The target is PhnG, a phosphonate C-P lyase system protein from Ferrovibrio: MTAQATQTDPEIGARQRRLRLLARADRATLEAALAALPAPPEWRRLKQPETGLTMVRARAGGVGQRFNLGEMTVSRCVVALEGAGQSMGVGYVQGRDCRRAELVAVFDALSQDAAGAERIERLLIAPVERKLADERRTRAAKVAATRVDFFTLVRGGD

The starting design is a 63-residue minibinder: GESDVERRMRELFEEARRRLKNPRLDAELLGFATLFTSFGDNEDEFRSFRDFARRLLEDDRRQ

Backbone model:
């Protein structure tokens, strides 16, 4: 039976938020978080880390504009933690870094109970969210600073 | 509210989860769905998700 397939809507939403943020963490951030855990986790690969192509469309850089990516390189992995619980994690990330996909899967698995979710939130998820928010603010400030030049060029075309 | 495409994607996600028996493939559906929701809510994105879900359901039957 797929007991995990009956997760409640709030649990699914919280897990998807974590997965979105984990997929945006760079490798150095994930490796540092792994090293910072009080005990090193052990896991086995249920799906070997692999890179493939997938058809996607995306919004560019968080600015809200949409564009077709066409085929996108995606790395993916599925792991199960060793020990009690047998938590299963999944990692899907853009690009060819299979190690990132594997670590995302490990942190997804480690976040499957309330204590783990709270620990990984403090250690990794919230810091990544803050970093991405800071990056969005910096990018917006740079766009605003240059908008006058582009605005002049665009108006000339009307 | 929820757009028509968003509703159709949610319904397909829920249906695929009900039919998938392999926990690994269920996790793969969740991972892809999470990645996909970062990309928007139009017909091309729905079609991509539908095609992915179909492949998972086919793989599930062969396992």
């Amino acid at each position: 039976m797929t007991a995990q397939a009956t997760q409640t809507d709030p649990e699914i939403g919280a897990r998807q938020r974590r997965l979105r943020l984990l997929a945006r963490a760079d490798r150095a951030t994930l490796e540092a978080a792994l090293a910072a855990l009080p005990a090193p986790p052990e896991w086995r690969r249920l799906k070997q880390p692999e890179t493939g192509l997938t058809m996607v469309r995306a919004r560019a850089g968080g600015v809200g504009q949409r564009f077709n990516l066409g085929e996108m390189t995606v790395s993916r992995c599925v792991v199960a933690l060793e020990g009690a619980g047998q938590s299963m994690g999944v990692g899907y990330v853009q690009g060819r870094d299979c190690r990132r996909a594997e670590l995302v899967a490990v942190f997804d698995a480690l976040s499957q109970d309330a204590a783990g979710a709270e620990r990984i939130e403090r250690l990794l998820i919230a810091p990544v969210e803050r970093k991405l928010a800071d990056e969005r603010r910096t990018r917006a400030a740079k766009v605003a600073a240059t908008r006058v030049d582009f605005f002049t060029l665009v108006r000339g075309g009307d | 509210g929820e757009s028509d495409v968003e509703r159709r994607m949610r319904e397909l996600f829920e249906e695929a989860r009900r039919r998938l028996k392999n926990p690994r493939l269920d996790a793969e559906l969740l991972g892809f769905a999470t990645l996909f929701t970062s990309f928007g809510d139009n017909e091309d994105e729905f079609r991509s998700f539908r095609d992915f879900a179909r492949r998972l359901l086919e793989d599930d039957r062969r396992q």

The site combines a target helix, carrying Gln16, Leu19 and Arg20, with strands that present hydrophobic and basic side chains. The binder meets it mainly through its own second helix. All structures and binding changes here come from computer prediction, with no laboratory measurement. Each variant is made from, and compared with, the reference, meaning the best design so far.

Binder Glu28, in helix 2, rests against target Lys47. Does Glu28 to Tyr reduce the binder's predicted affinity?

Result: Yes, affinity is predicted to decrease, so the starting design stays. The variant cannot be placed reliably on the target, but losing an acid beside a lysine is a plausible cost.

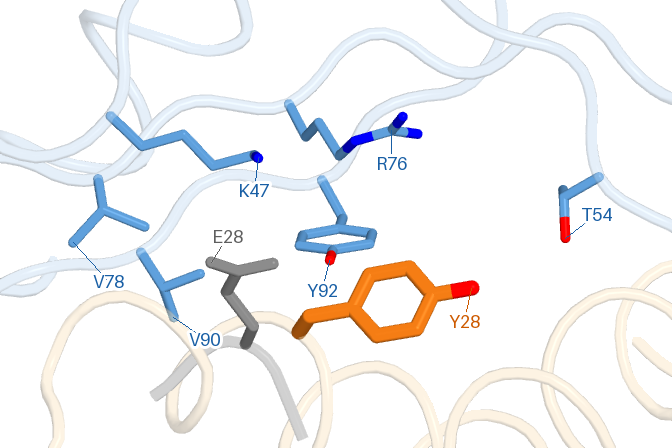
Glu28 to Tyr, overlaid on the reference pose near target Lys47, Arg76 and Tyr92, with the old side chain gray, the new one orange and target residues blue. Here and below, any dashes link polar atoms that lie close in one sampled model; the text goes by what most predictions agree on, which may be fewer bonds.

Binder Arg24, in helix 2, grazes target Leu46 and Lys47. If the reference acquires Arg24 to Val, which way does predicted binding move?

Result: Sharply upward, and this variant becomes the reference. Val24 settles against target Leu46 and Val78. The binder shifts, bringing its Ala27 against target Val90 and its Leu35 against target Tyr92 and Val93. A compact hydrophobic residue probably suits this patch better than a long cation beside Lys47.

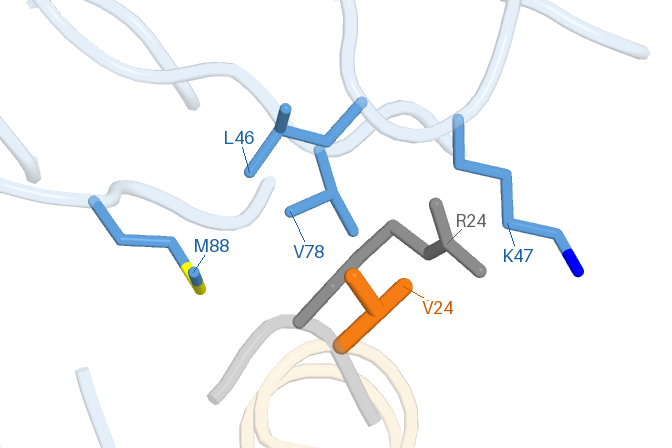
Arg24 to Val, with target Leu46, Lys47, Val78 and Met88.

Binder Phe36, in helix 2, covers target Val56, Met72 and Val74. Assume Phe36 to Met is introduced. Is binding predicted to drop?

Result: No, it is predicted to stay about level, and the reference is unchanged. Met36 only brushes target Met72, but in a shifted pose binder Leu35 reaches target Val74 and binder Phe39 reaches Met72, which may compensate.

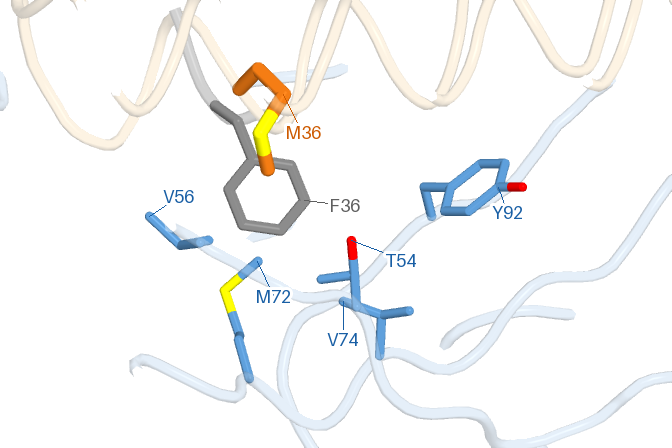
Phe36 to Met, with target Val56, Met72 and Val74.

Binder Ser48, in helix 3, lightly touches target Arg57. Which tag fits the prediction for Ser48 to Gln: better, worse or tie?

Result: Worse. Gln48 hydrogen-bonds to the backbone of target Met55, but binder Thr34 loses its hydrogen bond to target Gln16. Accommodating the longer side chain may disturb the interface elsewhere.

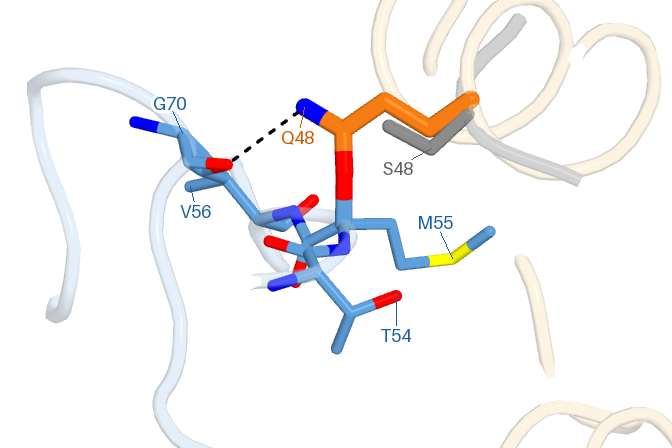
Ser48 to Gln near target Met55 and Val56, with the reference overlaid on the variant's pose.

Binder Asp51, in helix 3, forms a salt bridge with target Arg57. So if I introduce Asp51 to Trp, does predicted binding go down?

Result: Yes, it drops. Trp51 finds no lasting partner, the binder shifts, and its Thr34 loses hold of target Gln16. Giving up both polar interactions probably explains the decline.

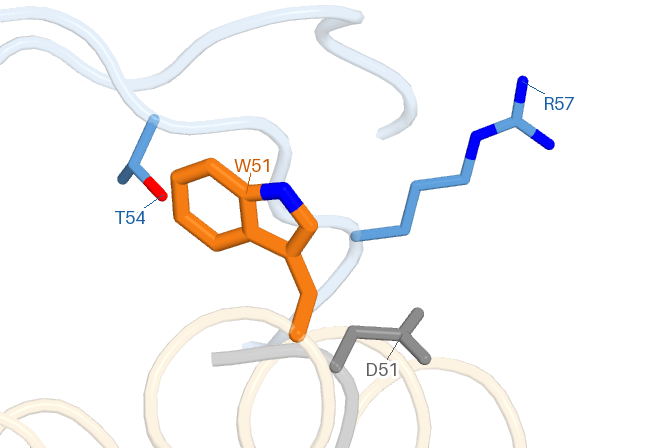
Asp51 to Trp, with target Thr54 and Arg57.

In helix 2, binder Asp26 has no consistent target contact, while Phe36 lies on target Val56, Met72 and Val74. Does Asp26 to Lys together with Phe36 to Met reduce predicted affinity?

Result: No, predicted affinity increases, and both mutations enter the reference. Lys26 also lacks a steady partner, and Met36 skims target Met72. Binder Val24, Leu35 and Phe39 gain contacts with target Lys47, Val74 and Met72, respectively. Since Met36 alone ties, the benefit seems to need Lys26, alone or in combination, though the contacts do not show why.

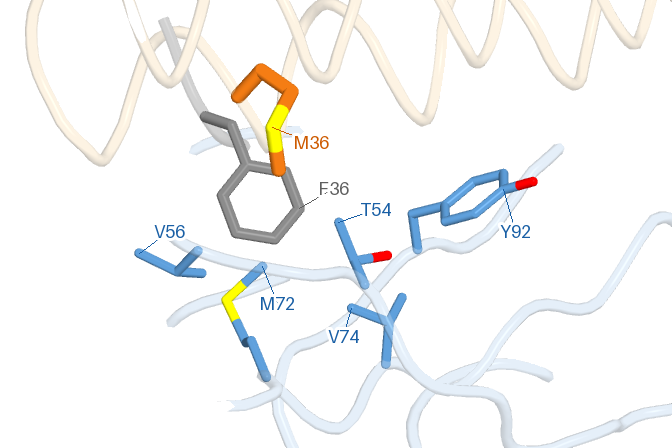
Phe36 to Met, with target Val56, Met72, Val74 and Tyr92.

In helix 3, binder Arg47 sits near the like-charged target Arg66, and binder Phe52 leans on target Tyr92. If the reference acquires Arg47 to Tyr and Phe52 to Asp, which way does predicted binding move?

Result: Steeply downward, and no dependable binding position emerges. Replacing an aromatic contact with a charge may be costly, but the two mutations' effects cannot be separated here.

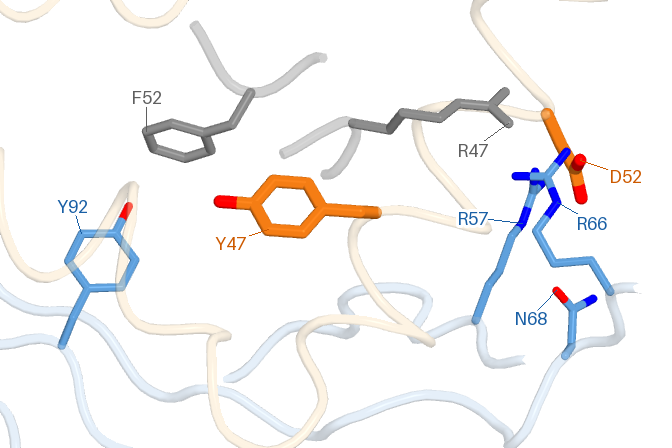
Arg47 to Tyr and Phe52 to Asp, overlaid on the reference pose near target Arg57, Arg66 and Tyr92.

Binder Glu28 now forms salt bridges with target Lys47 and Arg76 and a hydrogen bond with target Tyr92. Assume Glu28 to Val is introduced. Is binding predicted to drop?

Result: Yes, it is predicted to drop. Val28 still touches Lys47 but can supply neither the salt bridges nor the hydrogen bond, the likely reason for the loss.

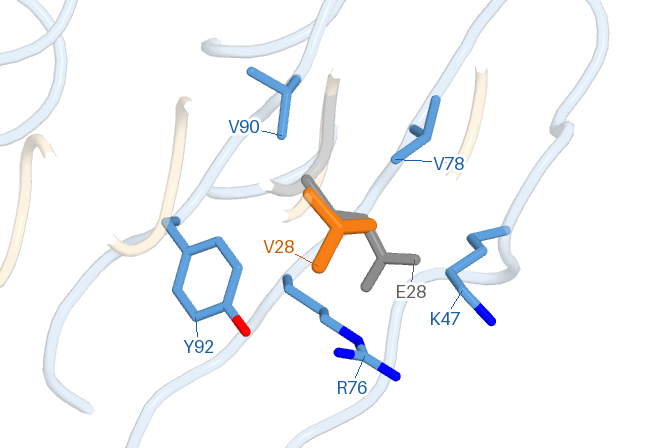
Glu28 to Val, with target Lys47, Arg76 and Tyr92.

Binder Val24 nestles against target Leu46, Lys47 and Met88, while binder Glu28 pairs with target Lys47 and Arg76. Is Val24 to Phe plus Glu28 to Arg predicted to be better, worse or a tie?

Result: Much worse. Phe24 keeps valine's contacts and adds target Val78, whereas Arg28 puts a positive charge beside Lys47. Repulsion in place of salt bridges is a likely cause, though the bulkier Phe24 may contribute.

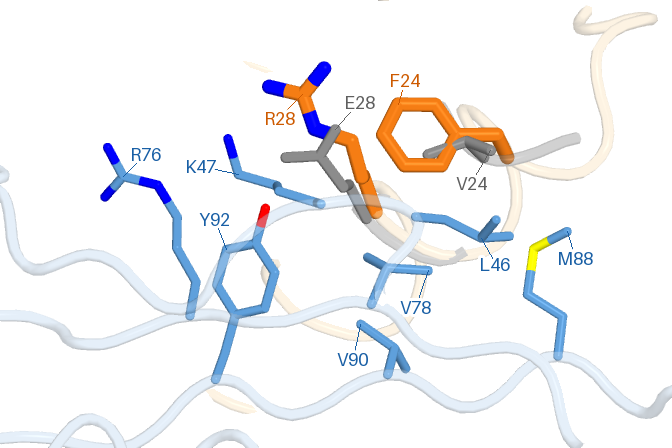
Val24 to Phe and Glu28 to Arg, with target Leu46, Lys47, Arg76 and Met88.

The carboxylate of binder Glu28 engages target Lys47, Arg76 and Tyr92. So if I introduce Glu28 to Phe, does predicted binding go down?

Result: Yes, it falls. The ring lies against all three residues and target Val78, but this broader packing apparently cannot replace charge pairing and a hydrogen bond.

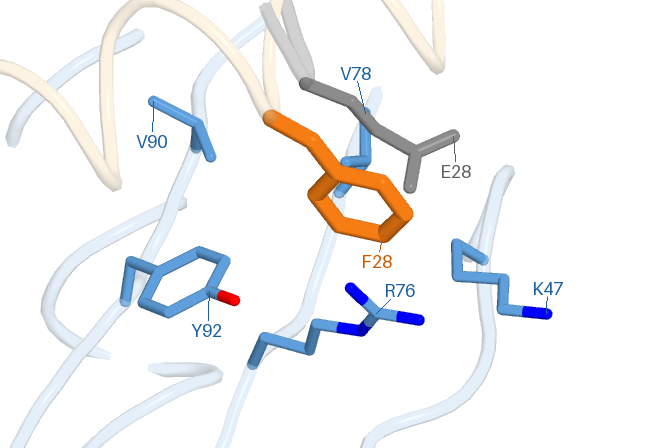
Glu28 to Phe, with target Lys47, Arg76, Val78 and Tyr92.

Binder Val24 touches target Leu46, Lys47 and Met88. Does Val24 to Ile reduce predicted affinity?

Result: No, predicted affinity seems steady, and Val24 stays. The pose shifts, yet Ile24 keeps the same partners, suggesting that the patch accepts either branched hydrophobic residue.

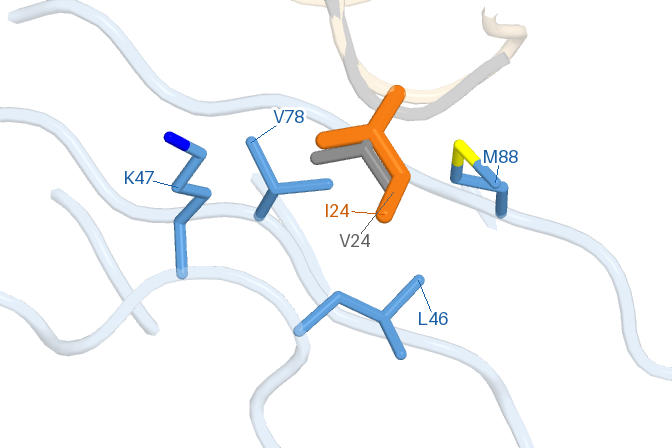
Val24 to Ile, with target Leu46, Lys47 and Met88.

Binder Glu28 bridges target Lys47 and Arg76 and bonds to target Tyr92. If the reference acquires Glu28 to Trp, which way does predicted binding move?

Result: Far downward. Trp28 presses against target Lys47, Arg76, Cys77 and Val78, and the binder moves. The ring's bulk probably compounds the loss of the polar interactions.

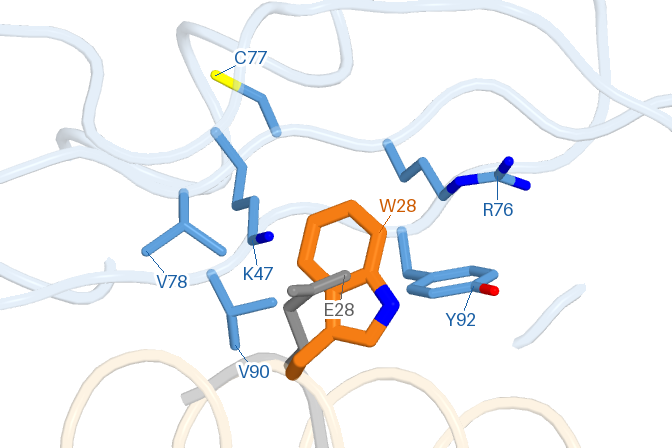
Glu28 to Trp, with target Lys47, Arg76, Cys77 and Val78.

Binder Phe39, in helix 2, rests on target Met72 and Gln94. Assume Phe39 to Lys is introduced. Is binding predicted to drop?

Result: No, it is predicted to stay about level, and the reference keeps Phe39. Lys39 makes no persistent target contact, so the ring's packing appears dispensable.

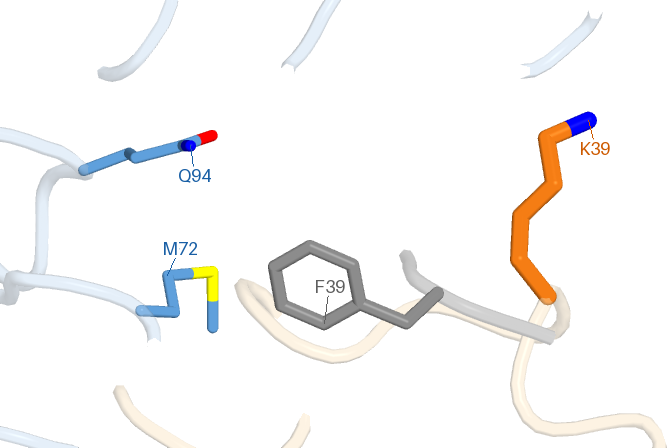
Phe39 to Lys, with target Met72 and Gln94.

Binder Thr34, in helix 2, fits against target Gln16, Leu19 and Arg20 and hydrogen-bonds to Gln16. Which tag fits the prediction for Thr34 to Asp: better, worse or tie?

Result: Worse, by a wide margin. Asp34 still touches Leu19 and Arg20 but loses Gln16. It forms no salt bridge with Arg20, so a partly buried, unpaired charge may add to the cost.

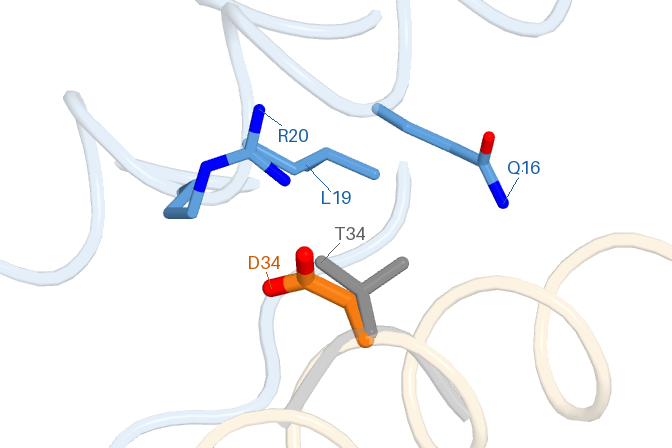
Thr34 to Asp, with target Gln16, Leu19 and Arg20.

Binder Thr34 meets the target helix with both packing and a hydrogen bond to Gln16. So if I introduce Thr34 to Tyr, does predicted binding go down?

Result: Yes, it drops steeply. Tyr34 touches the same target residues without the hydrogen bond. Binder Leu30 parts from target Gln16 and binder Leu35 from target Tyr92, suggesting that the ring is too large for this spot.

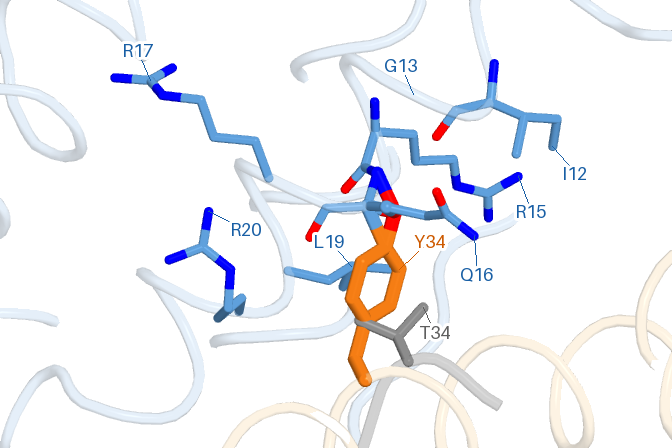
Thr34 to Tyr, with target Arg15, Gln16, Leu19 and Arg20.

Binder Leu35, in helix 2, sits against target Val74 and Tyr92. Does Leu35 to Phe reduce predicted affinity?

Result: No, predicted affinity is about the same, and Leu35 stays. Phe35 additionally reaches target Met72 and Gln94, but binder Glu28 loses its hydrogen bond to Tyr92 and binder Thr34 its contact with target Arg20. Gains and losses may cancel.

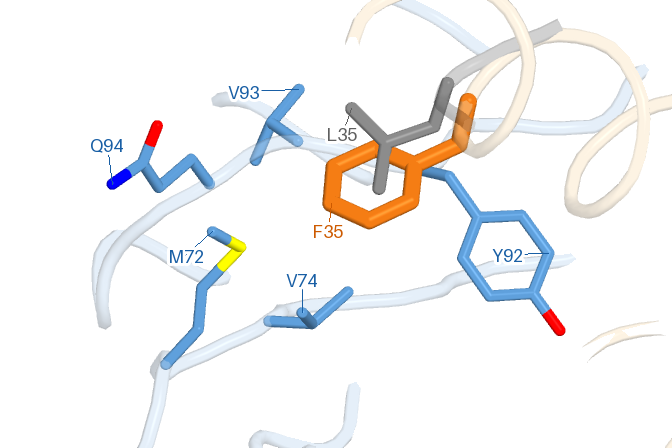
Leu35 to Phe, with target Met72, Val74, Tyr92 and Gln94.

Binder Phe52 reaches from helix 3 to target Tyr92. If the reference acquires Phe52 to Ile, which way does predicted binding move?

Result: Downward, most likely. Ile52 has no stable contact with the target, probably because it lacks the ring's reach.

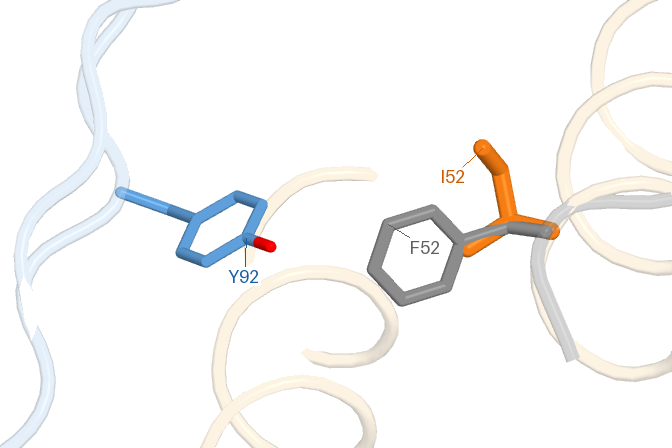
Phe52 to Ile, with target Tyr92.

Binder Glu45, in helix 3, has no regular partner on the target. Assume Glu45 to Ala is introduced. Is binding predicted to drop?

Result: No, it is predicted to rise, and Ala45 joins the reference. Alanine only grazes target Val56, but binder Met36 and Phe39 now pack against that valine, and binder Asp44 forms a salt bridge with target Arg57. Trimming the glutamate may let these residues settle closer.

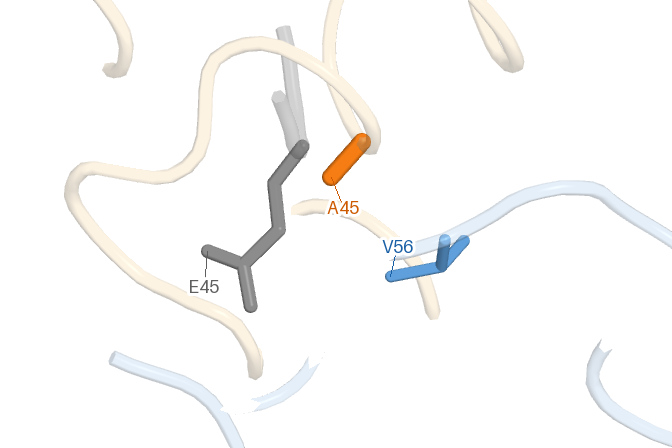
Glu45 to Ala, with target Val56.

Binder Phe32, in helix 2, contacts target Tyr92, and binder Asn42, in a loop, hydrogen-bonds to the backbone of target Arg57. Is Phe32 to Ile plus Asn42 to Glu predicted to be better, worse or a tie?

Result: Worse. Ile32 still meets Tyr92, while Glu42 trades the backbone bond for a salt bridge with target Arg59. Binder Phe39 and Asp44 lose contact with target Val56, which may explain the decline, but neither mutation can be singled out.

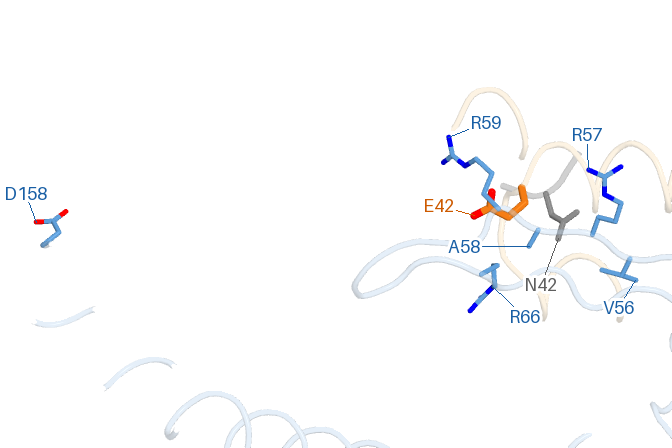
Asn42 to Glu, with target Val56, Arg57 and Arg59.

The best design overall carries Arg24 to Val, Asp26 to Lys, Phe36 to Met and Glu45 to Ala. Its interface is modelled with confidence, and it is predicted to bind far better than the start: GESDVERRMRELFEEARRRLKNPVLKAELLGFATLMTSFGDNEDAFRSFRDFARRLLEDDRRQ

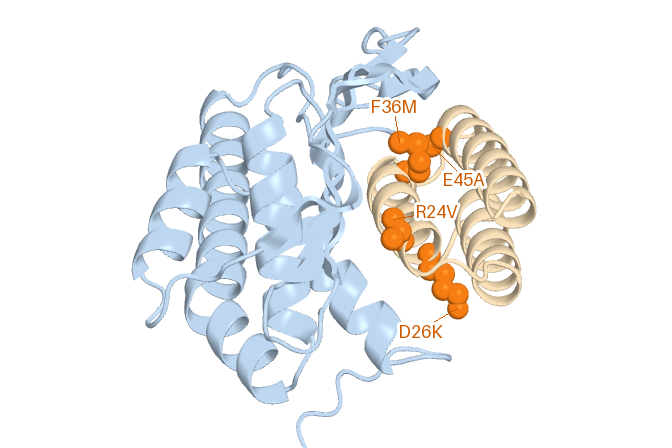
The final complex, with the target pale blue, the binder pale orange and side chains that differ from the start as orange spheres.

The predictions favor a binder whose helix 2 carries the interface. Position 24 suits a compact hydrophobic residue, Val or Ile. Position 28 prefers glutamate, facing target Lys47, Arg76 and Tyr92, and position 34 prefers threonine, small and able to hydrogen-bond to target Gln16. Position 35 accepts Leu or Phe, while 36 tolerates Met and 39 tolerates Lys. Lys26 is favored alongside Met36, for reasons the contacts leave open.

In binder helix 3, the predictions favor a small residue at 45, serine at 48, aspartate at 51 and phenylalanine at 52 against target Tyr92. They disfavor hydrophobic residues, and probably positive ones, at binder position 28, as well as arginine at 24 and an acid or large ring at 34. On this target, extra packing is not expected to repay the loss of a well-placed salt bridge or hydrogen bond.